# Fitting a nanobody to the helices of FliJ

How does a binder satisfy a surface where greasy side chains sit right beside charged ones? It must cover the hydrocarbon without leaving polar groups cut off from water and unpaired. That is the problem posed by a helical site on our target, the flagellar FliJ protein from Silvanigrellales. Every structure and binding change here is a computational prediction, not an observation.

The target: MSFRFSLQRILNLREQETIDAELRVEYAKRVIAELKNMIHKERDLYFSDRDELNLCVQKAQIHKVTIYERSLNIRQGRIMELLDNLRSCQSDLEVYQQTLIQARRNQKIIEKLKEIKEKEFRRKESYKEQSVLDEVGNQKYLRTQFQEKGEE

The starting nanobody: QVQLVESGGGLVQAGDSLTLSCAASGRTFSIYSVGWFRQHPGKEREFVASIQRIFDSTYYADSVKGRFTISRDDVKNMVYLQMNSLKPEDTAVYYCAAANSLRPIPGTDDVNYWGQGTQVTVSS

A model of the two together, with the target as the first chain:
Amino acid sequence: MSFRFSLQRILNLREQETIDAELRVEYAKRVIAELKNMIHKERDLYFSDRDELNLCVQKAQIHKVTIYERSLNIRQGRIMELLDNLRSCQSDLEVYQQTLIQARRNQKIIEKLKEIKEKEFRRKESYKEQSVLDEVGNQKYLRTQFQEKGEE
Amino acid sequence: QVQLVESGGGLVQAGDSLTLSCAASGRTFSIYSVGWFRQHPGKEREFVASIQRIFDSTYYADSVKGRFTISRDDVKNMVYLQMNSLKPEDTAVYYCAAANSLRPIPGTDDVNYWGQGTQVTVSS
Repeated sequence: MSFRFSLQRILNLREQETIDAELRVEYAKRVIAELKNMIHKERDLYFSDRDELNLCVQKAQIHKVTIYERSLNIRQGRIMELLDNLRSCQSDLEVYQQTLIQARRNQKIIEKLKEIKEKEFRRKESYKEQSVLDEVGNQKYLRTQFQEKGEE
Repeated sequence: QVQLVESGGGLVQAGDSLTLSCAASGRTFSIYSVGWFRQHPGKEREFVASIQRIFDSTYYADSVKGRFTISRDDVKNMVYLQMNSLKPEDTAVYYCAAANSLRPIPGTDDVNYWGQGTQVTVSS
């Protein structure tokens, strides 16, 4: 007889929950990486504008000073928005990582139970086989005893 | 700052289809999860659909699953809600929403930017 695990449907569910949790962690990591890249790019642009502003001040180009001042204010706002976004995503990632840890533990618990039940099944199959061999030997012994008592 | 403008609402009959659009100005949708909420008269805003950034995974409220489809076009900076087989129960003000949250179904408190809303009325 082949082994059938009574909780196999539950194990399949736990496996799917782990896959889903792994995907959420990967998603969060990709979003965080993109946000960090965007922050680096925006900071580079901010410092470029700041250098241009300093040059415009040195050359007394008053109309350009106003343009670069407005640009710096806009870029500062963008950087702050990206940093807030990043903080929120990092907080979500921490939650997703804990969920993944728990999903892996839940899956492992059922996997261990399956391992235990399979060992029990294999032991019962071995014991049944040995019991049949022992019973055949006992029957042969008893028949020999009955034949010596005579009758038959 | 992100400004969201919905369009495409109106009066339709039960069984009709309607497409809602949401345009973002000032920043691309690519850094946000975006979605749609709706508000029935006298009730709080409820989740309708969302689409995540990067993987474009979609999520739907049970009441609209199979009838509504959300999509995004990051080149045009647009989000769409295709509404098919409309019912009178779908009558509501529909709001476009953008959120930093990575949760598949964000709560209203997680939404960072709301549109002004567009009325959808489905007559029987």

Numbering runs sequentially along each chain and follows no antibody scheme. Each step mutates the current lead, the best design so far.

## R27Q

Does R27Q make the association less stable? No, it is predicted to become more stable.

In the binder's CDR1, R27 forms a salt bridge with target E81 but also lies near the positive charge of target R78. Neutral glutamine gives up the bridge and hydrogen-bonds to the backbone of R78. Relief from repulsion plausibly outweighs the lost attraction, though contacts also shift elsewhere. R27Q is carried forward.

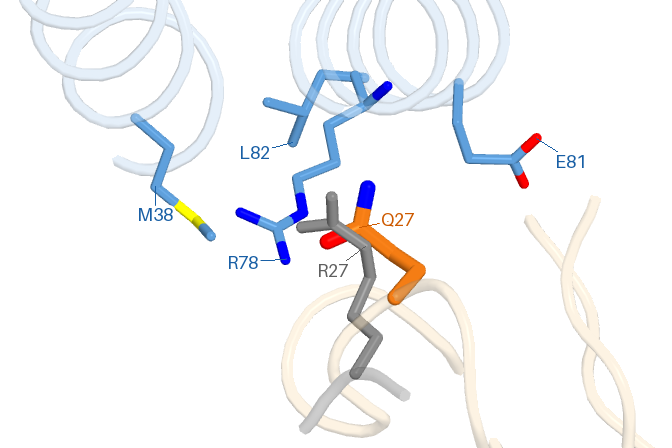
R27Q near target R78 and E81, with the old side chain gray, the new one orange and target residues blue. Only one of the repeated predictions is pictured each time, with dashes for its possible hydrogen bonds; some don't hold up in repeat predictions, and the text doesn't count them.

## R53L and I54T

Should R53L and I54T go into affinity maturation? No; together they severely undermine predicted binding.

In CDR2, R53 lies against target V31, hydrogen-bonds to target N85 and makes a backbone hydrogen bond with target Y27. Binder I54 covers target R30 and V31. Leucine cannot replace arginine's polar end, and threonine offers less hydrocarbon than isoleucine. Either could matter, and the variant has no reliable modelled pose.

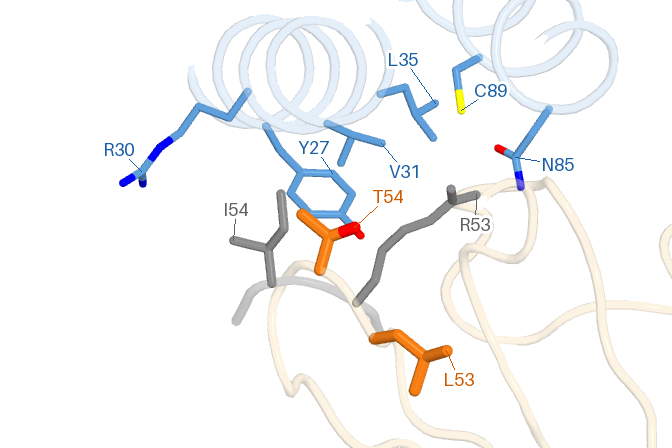
R53L and I54T, overlaid on the earlier pose near target Y27, R30, V31 and N85.

## G26A and T28N

Do G26A and T28N leave binding intact? No, they are expected to impair it badly.

Both sit at the margin of the interface, in CDR1. Position 26 loses its faint contact with target R78, while position 28 goes from grazing target M38 to grazing M38 and L82. Elsewhere, binder Q27 and Y113 lose their hydrogen bonds to the target, so a shift in seating may be responsible.

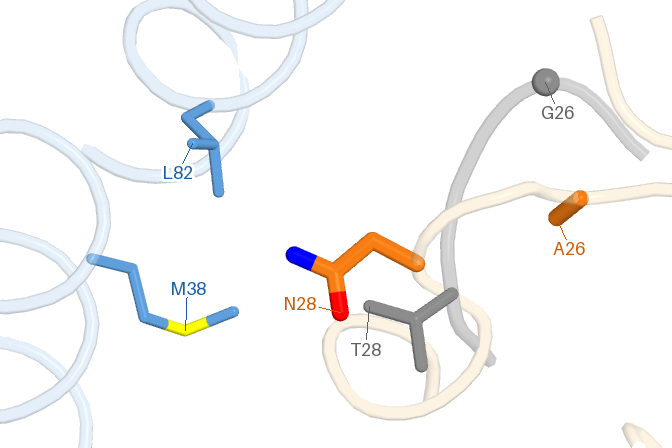
G26A and T28N with target M38 and L82.

## S30D

What is the predicted effect of S30D on binding? Negative, and strongly so.

This CDR1 serine only brushes target M38, and the aspartate variant cannot be placed with confidence. Perhaps a charge is costly beside a nonpolar patch, but so slight a contact explains little.

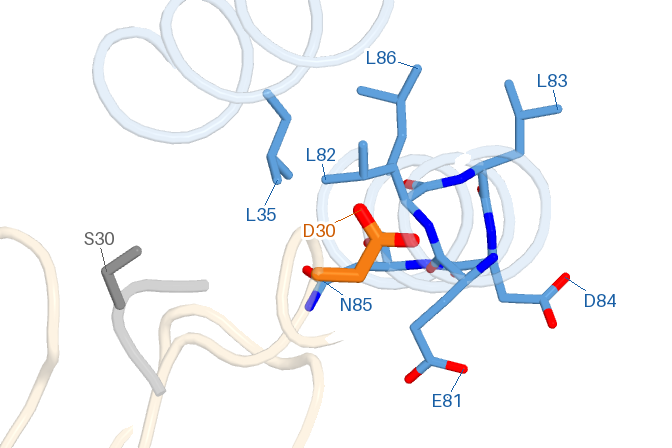
S30D, overlaid on the earlier pose with target L35, E81, L82 and N85.

## Q52R and Y113R

Is the binder improved by Q52R and Y113R? It appears not; computed binding worsens greatly.

Q52 in CDR2 rests against target Y27, while Y113 in CDR3 touches and hydrogen-bonds to target E81. Arginine can in principle suit both an aromatic ring and a carboxylate, yet no convincing complex emerges. Crowding, or repulsion between binder R52 and R53, is possible, but we cannot separate the mutations.

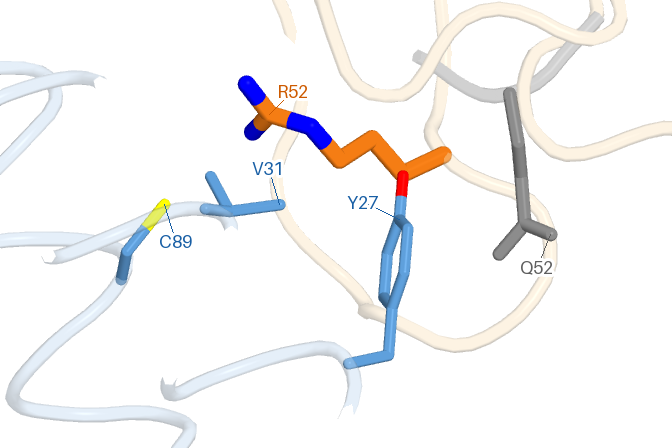
Q52R with target Y27, V31 and C89.

## R53G

Does R53G destabilize the association? Yes, the modelled association becomes far less stable.

Glycine removes the CDR2 side chain that reaches across target V31 to N85, and the binder no longer finds a dependable pose. Arginine probably serves twice here, as a nonpolar stalk and a hydrogen-bonding tip. Glycine may also loosen the loop.

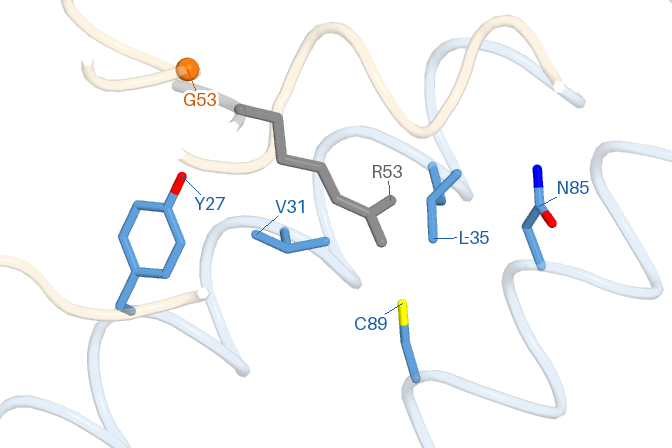
R53G with target Y27, V31 and N85.

## N100D

Does N100D belong in the maturation round? No; it sharply weakens predicted binding.

N100 in CDR3 sits against target N85 and hydrogen-bonds to it. Aspartate has almost the same shape, but loses the side-chain donor and brings negative charge near target E81 and D84. Repulsion is a reasonable inference, although the variant's placement is uncertain.

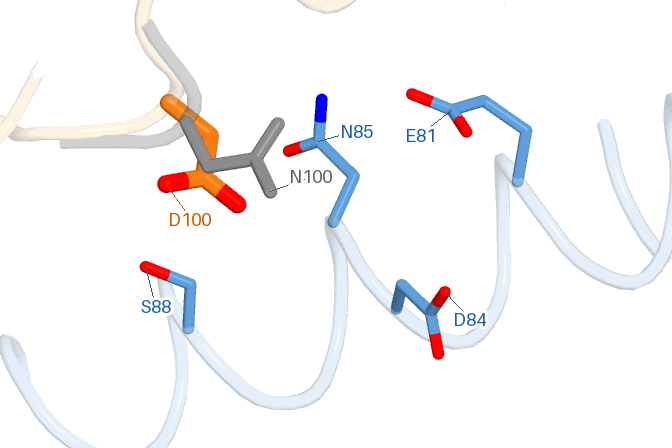
N100D, overlaid on the earlier pose near target E81, D84, N85 and S88.

## N100R

Does N100R leave binding intact? Yes, and it is predicted to improve it.

Arginine trades the hydrogen bond to target N85 for salt bridges with target E81 and D84, and lies along target D84, N85 and S88. With aspartate harmful and arginine helpful, charge complementarity is the likely explanation, aided by arginine's reach. The current lead now carries R27Q and N100R.

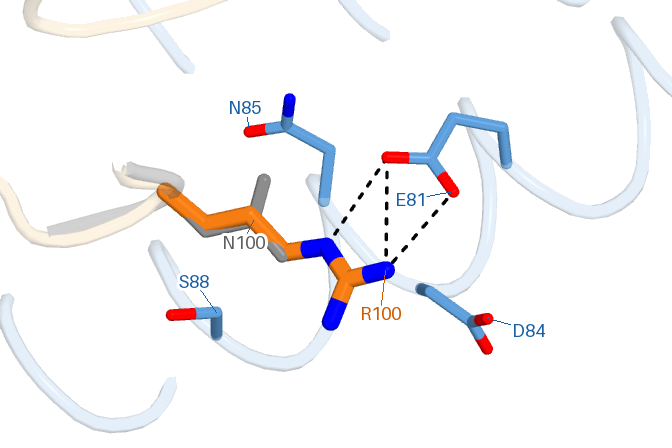
N100R with target E81, D84, N85 and S88.

## R103N

What does R103N do to computed binding? Nothing.

R103 in CDR3 scarcely reaches target Y96, whereas asparagine engages it through both backbone and side-chain hydrogen bonds. Those bonds may merely replace ones made with water, leaving the balance about the same. The current lead keeps R103.

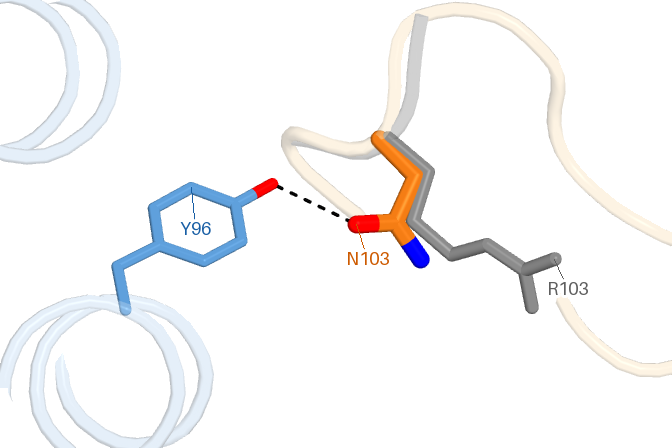
R103N with target Y96.

## L102T

Is the binder improved by L102T? Apparently not; predicted binding falls steeply.

L102 in CDR3 nestles among target Y27, A28, V31, C89, D92 and Y96, spanning both helical stretches of the site, with backbone hydrogen bonds to D92 and Y96. Threonine is shorter and partly polar, so it probably underfills this pocket. The variant yields no trustworthy pose.

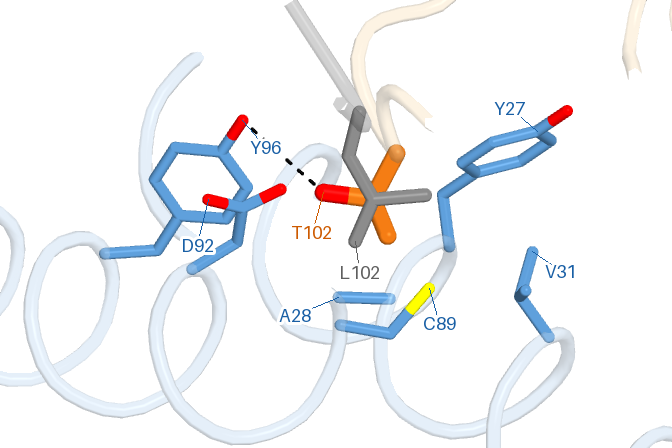
L102T amid target Y27, A28, V31, C89, D92 and Y96.

## L102Q

Does L102Q make the complex less stable? Yes, much less stable in the prediction.

Glutamine still meets target C89 and D92 and keeps the backbone bond to D92, but it lets go of target Y27, A28, V31 and Y96. Binder I31 also loses its backbone bond to target N85. Length alone seems insufficient: an amide is a poor substitute for leucine's branched, nonpolar end.

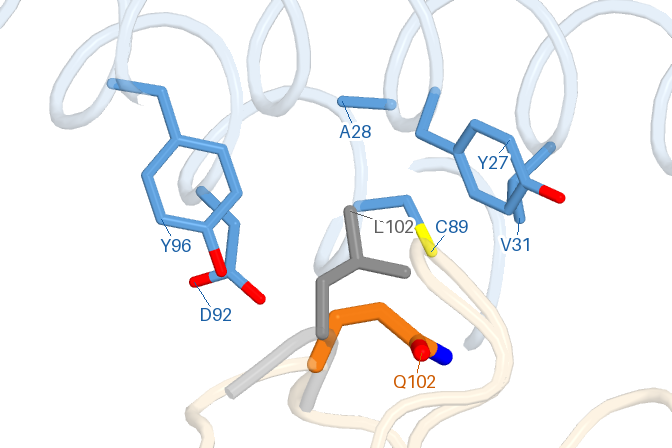
L102Q with target Y27, A28, V31, C89, D92 and Y96.

## I31L and Y32H

Should I31L and Y32H enter the maturation round? No; the pair is expected to damage binding heavily.

In CDR1, I31 covers the hydrophobic patch of target L35, M38 and L82, while Y32 leans on target E81 and hydrogen-bonds to it. Leucine moves a branch point and histidine shortens the reach. Either might spoil the fit, but without a credible pose we cannot say which.

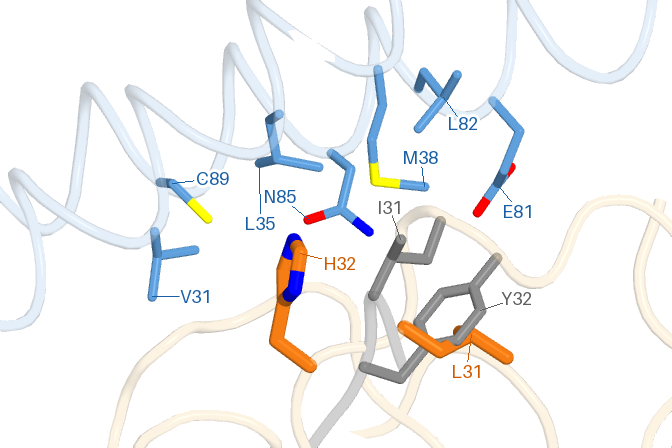
I31L and Y32H, overlaid on the earlier pose near target L35, M38, E81 and L82.

## G26A

Does G26A alone leave binding intact? Yes, modelled binding is essentially untouched.

Glycine and alanine both just skim target R78. This points toward T28N, or the combination, as the trouble in the earlier pair, although the current lead has since gained N100R. G26A is not retained.

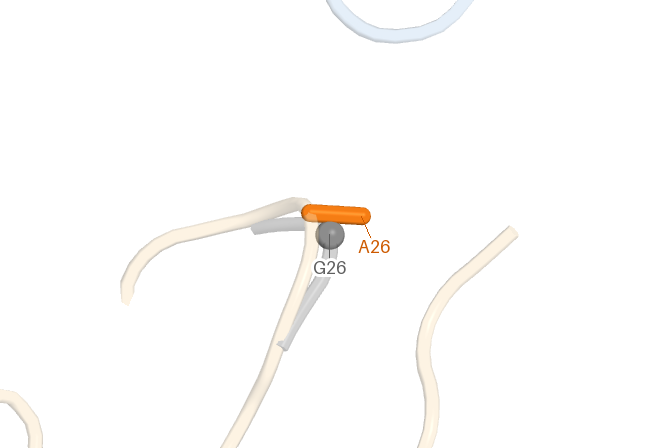
G26A, with no target residue near enough to be drawn.

## I54L and Y113F

What is the predicted effect of I54L with Y113F? Positive.

In CDR2, leucine keeps contact with target R30 and exchanges target V31 for Y27. In CDR3, phenylalanine stays against target E81 but lacks the hydroxyl that hydrogen-bonded to it. Leucine may fit the aromatic surface better, or that hydroxyl may have contributed little; neither mutation is tested alone. Both join the current lead.

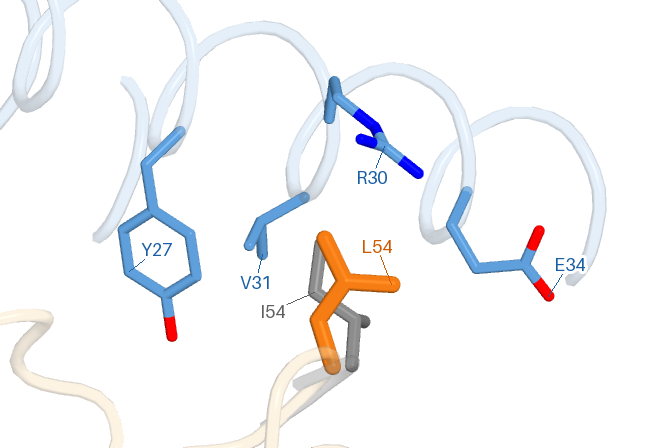
I54L with target Y27, R30, V31 and E34.

## L102W

Does L102W make a better binder? It appears not; computed binding is far worse.

Tryptophan is hydrophobic but much bulkier than the leucine lodged between target V31, C89 and their neighbors, and no well-defined complex results. Taken with threonine and glutamine, this suggests that the pocket selects for size and shape as well as greasiness.

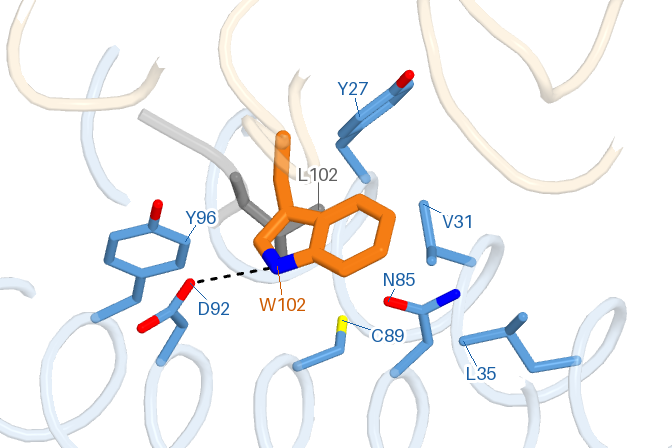
L102W with target Y27, V31, C89, D92 and Y96.

## S101L

Does S101L loosen the association? Yes, predicted stability drops a long way.

S101 lies between binder R100 and L102 in CDR3, only lightly touching target S88 and D92. The leucine variant has no secure placement. Its bulk might crowd the helix or disturb its neighbors, though the contacts do not establish this.

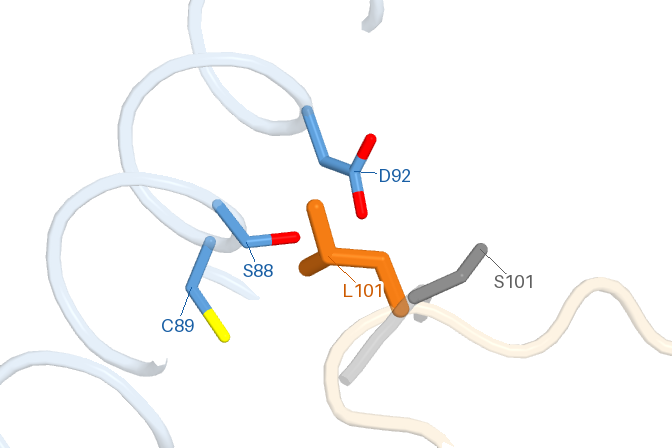
S101L, overlaid on the earlier pose near target S88, C89 and D92.

## R53M

Should R53M go forward into maturation? No; it greatly undermines expected binding.

Methionine could mimic arginine's stalk against target V31, but not its hydrogen bond to target N85, and the pose becomes unreliable. Glycine and leucine, the latter tried only alongside I54T, also lack that charged tip, which suggests that it matters.

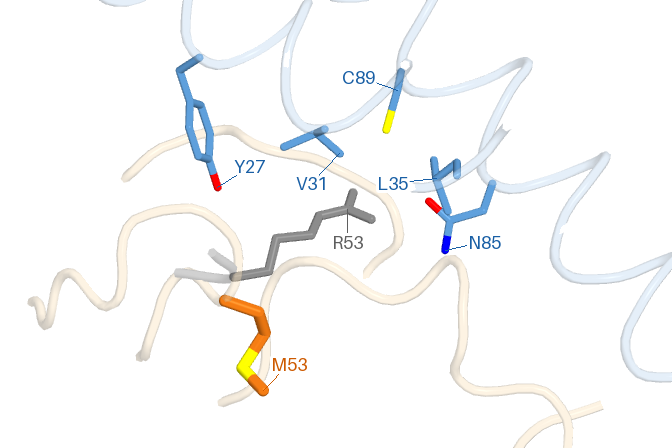
R53M, overlaid on the earlier pose near target Y27, V31 and N85.

## S101D

Does S101D leave binding intact? No, it is predicted to impair it severely.

Aspartate would put a negative charge where serine grazes target S88 and D92, and the variant does not dock convincingly. Repulsion from D92 may contribute, but since uncharged leucine also fares badly, limited room or loop shape could underlie both results. Serine stays.

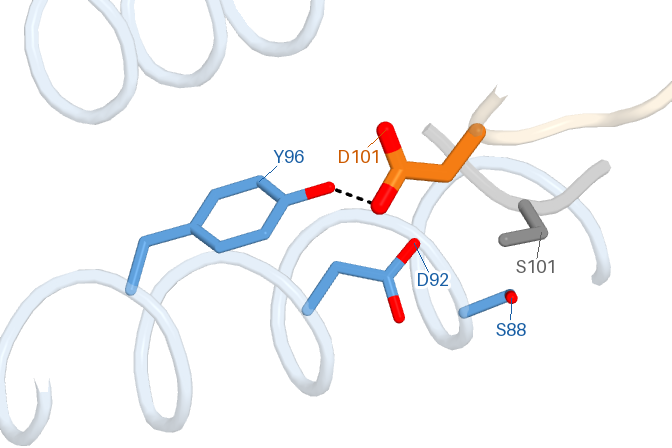
S101D with target S88, D92 and Y96.

## What this target wants

The best design overall carries R27Q, I54L, N100R and Y113F. It is predicted to bind far better than the start, with moderate confidence in the modelled interface.

Its sequence: QVQLVESGGGLVQAGDSLTLSCAASGQTFSIYSVGWFRQHPGKEREFVASIQRLFDSTYYADSVKGRFTISRDDVKNMVYLQMNSLKPEDTAVYYCAAARSLRPIPGTDDVNFWGQGTQVTVSS

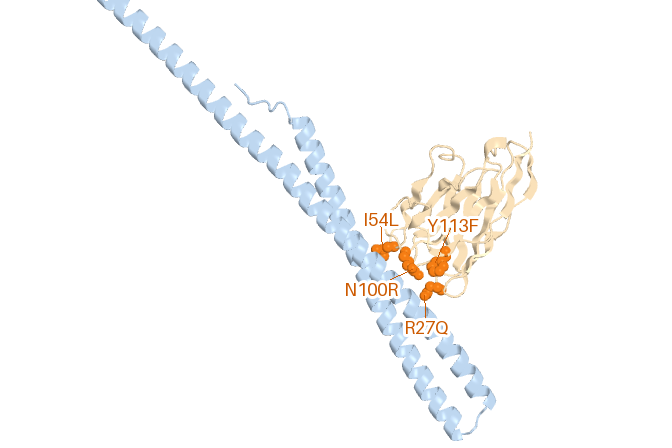
The final complex, with the target pale blue, the binder pale orange and side chains that differ from the start as orange spheres.

The predictions favor closely fitted hydrocarbon: leucine at binder position 102 for the pocket around target V31 and C89, and isoleucine at binder position 31 for target L35, M38 and L82. Binder Q52, L54 and F55 gather on target Y27, while aromatic rings at binder positions 32 and 113 meet target E81. L54 and F113 are supported only as a pair.

They also favor charge that suits its surroundings: arginine at binder position 100 for target E81 and D84, arginine at binder position 53 for target V31 and N85, and neutral glutamine at binder position 27, near target R78. On the binder, they argue against aspartate at 30, 100 or 101, enlarging S101, stripping R53 of its polar tip, and exchanging L102 for something more polar or much larger.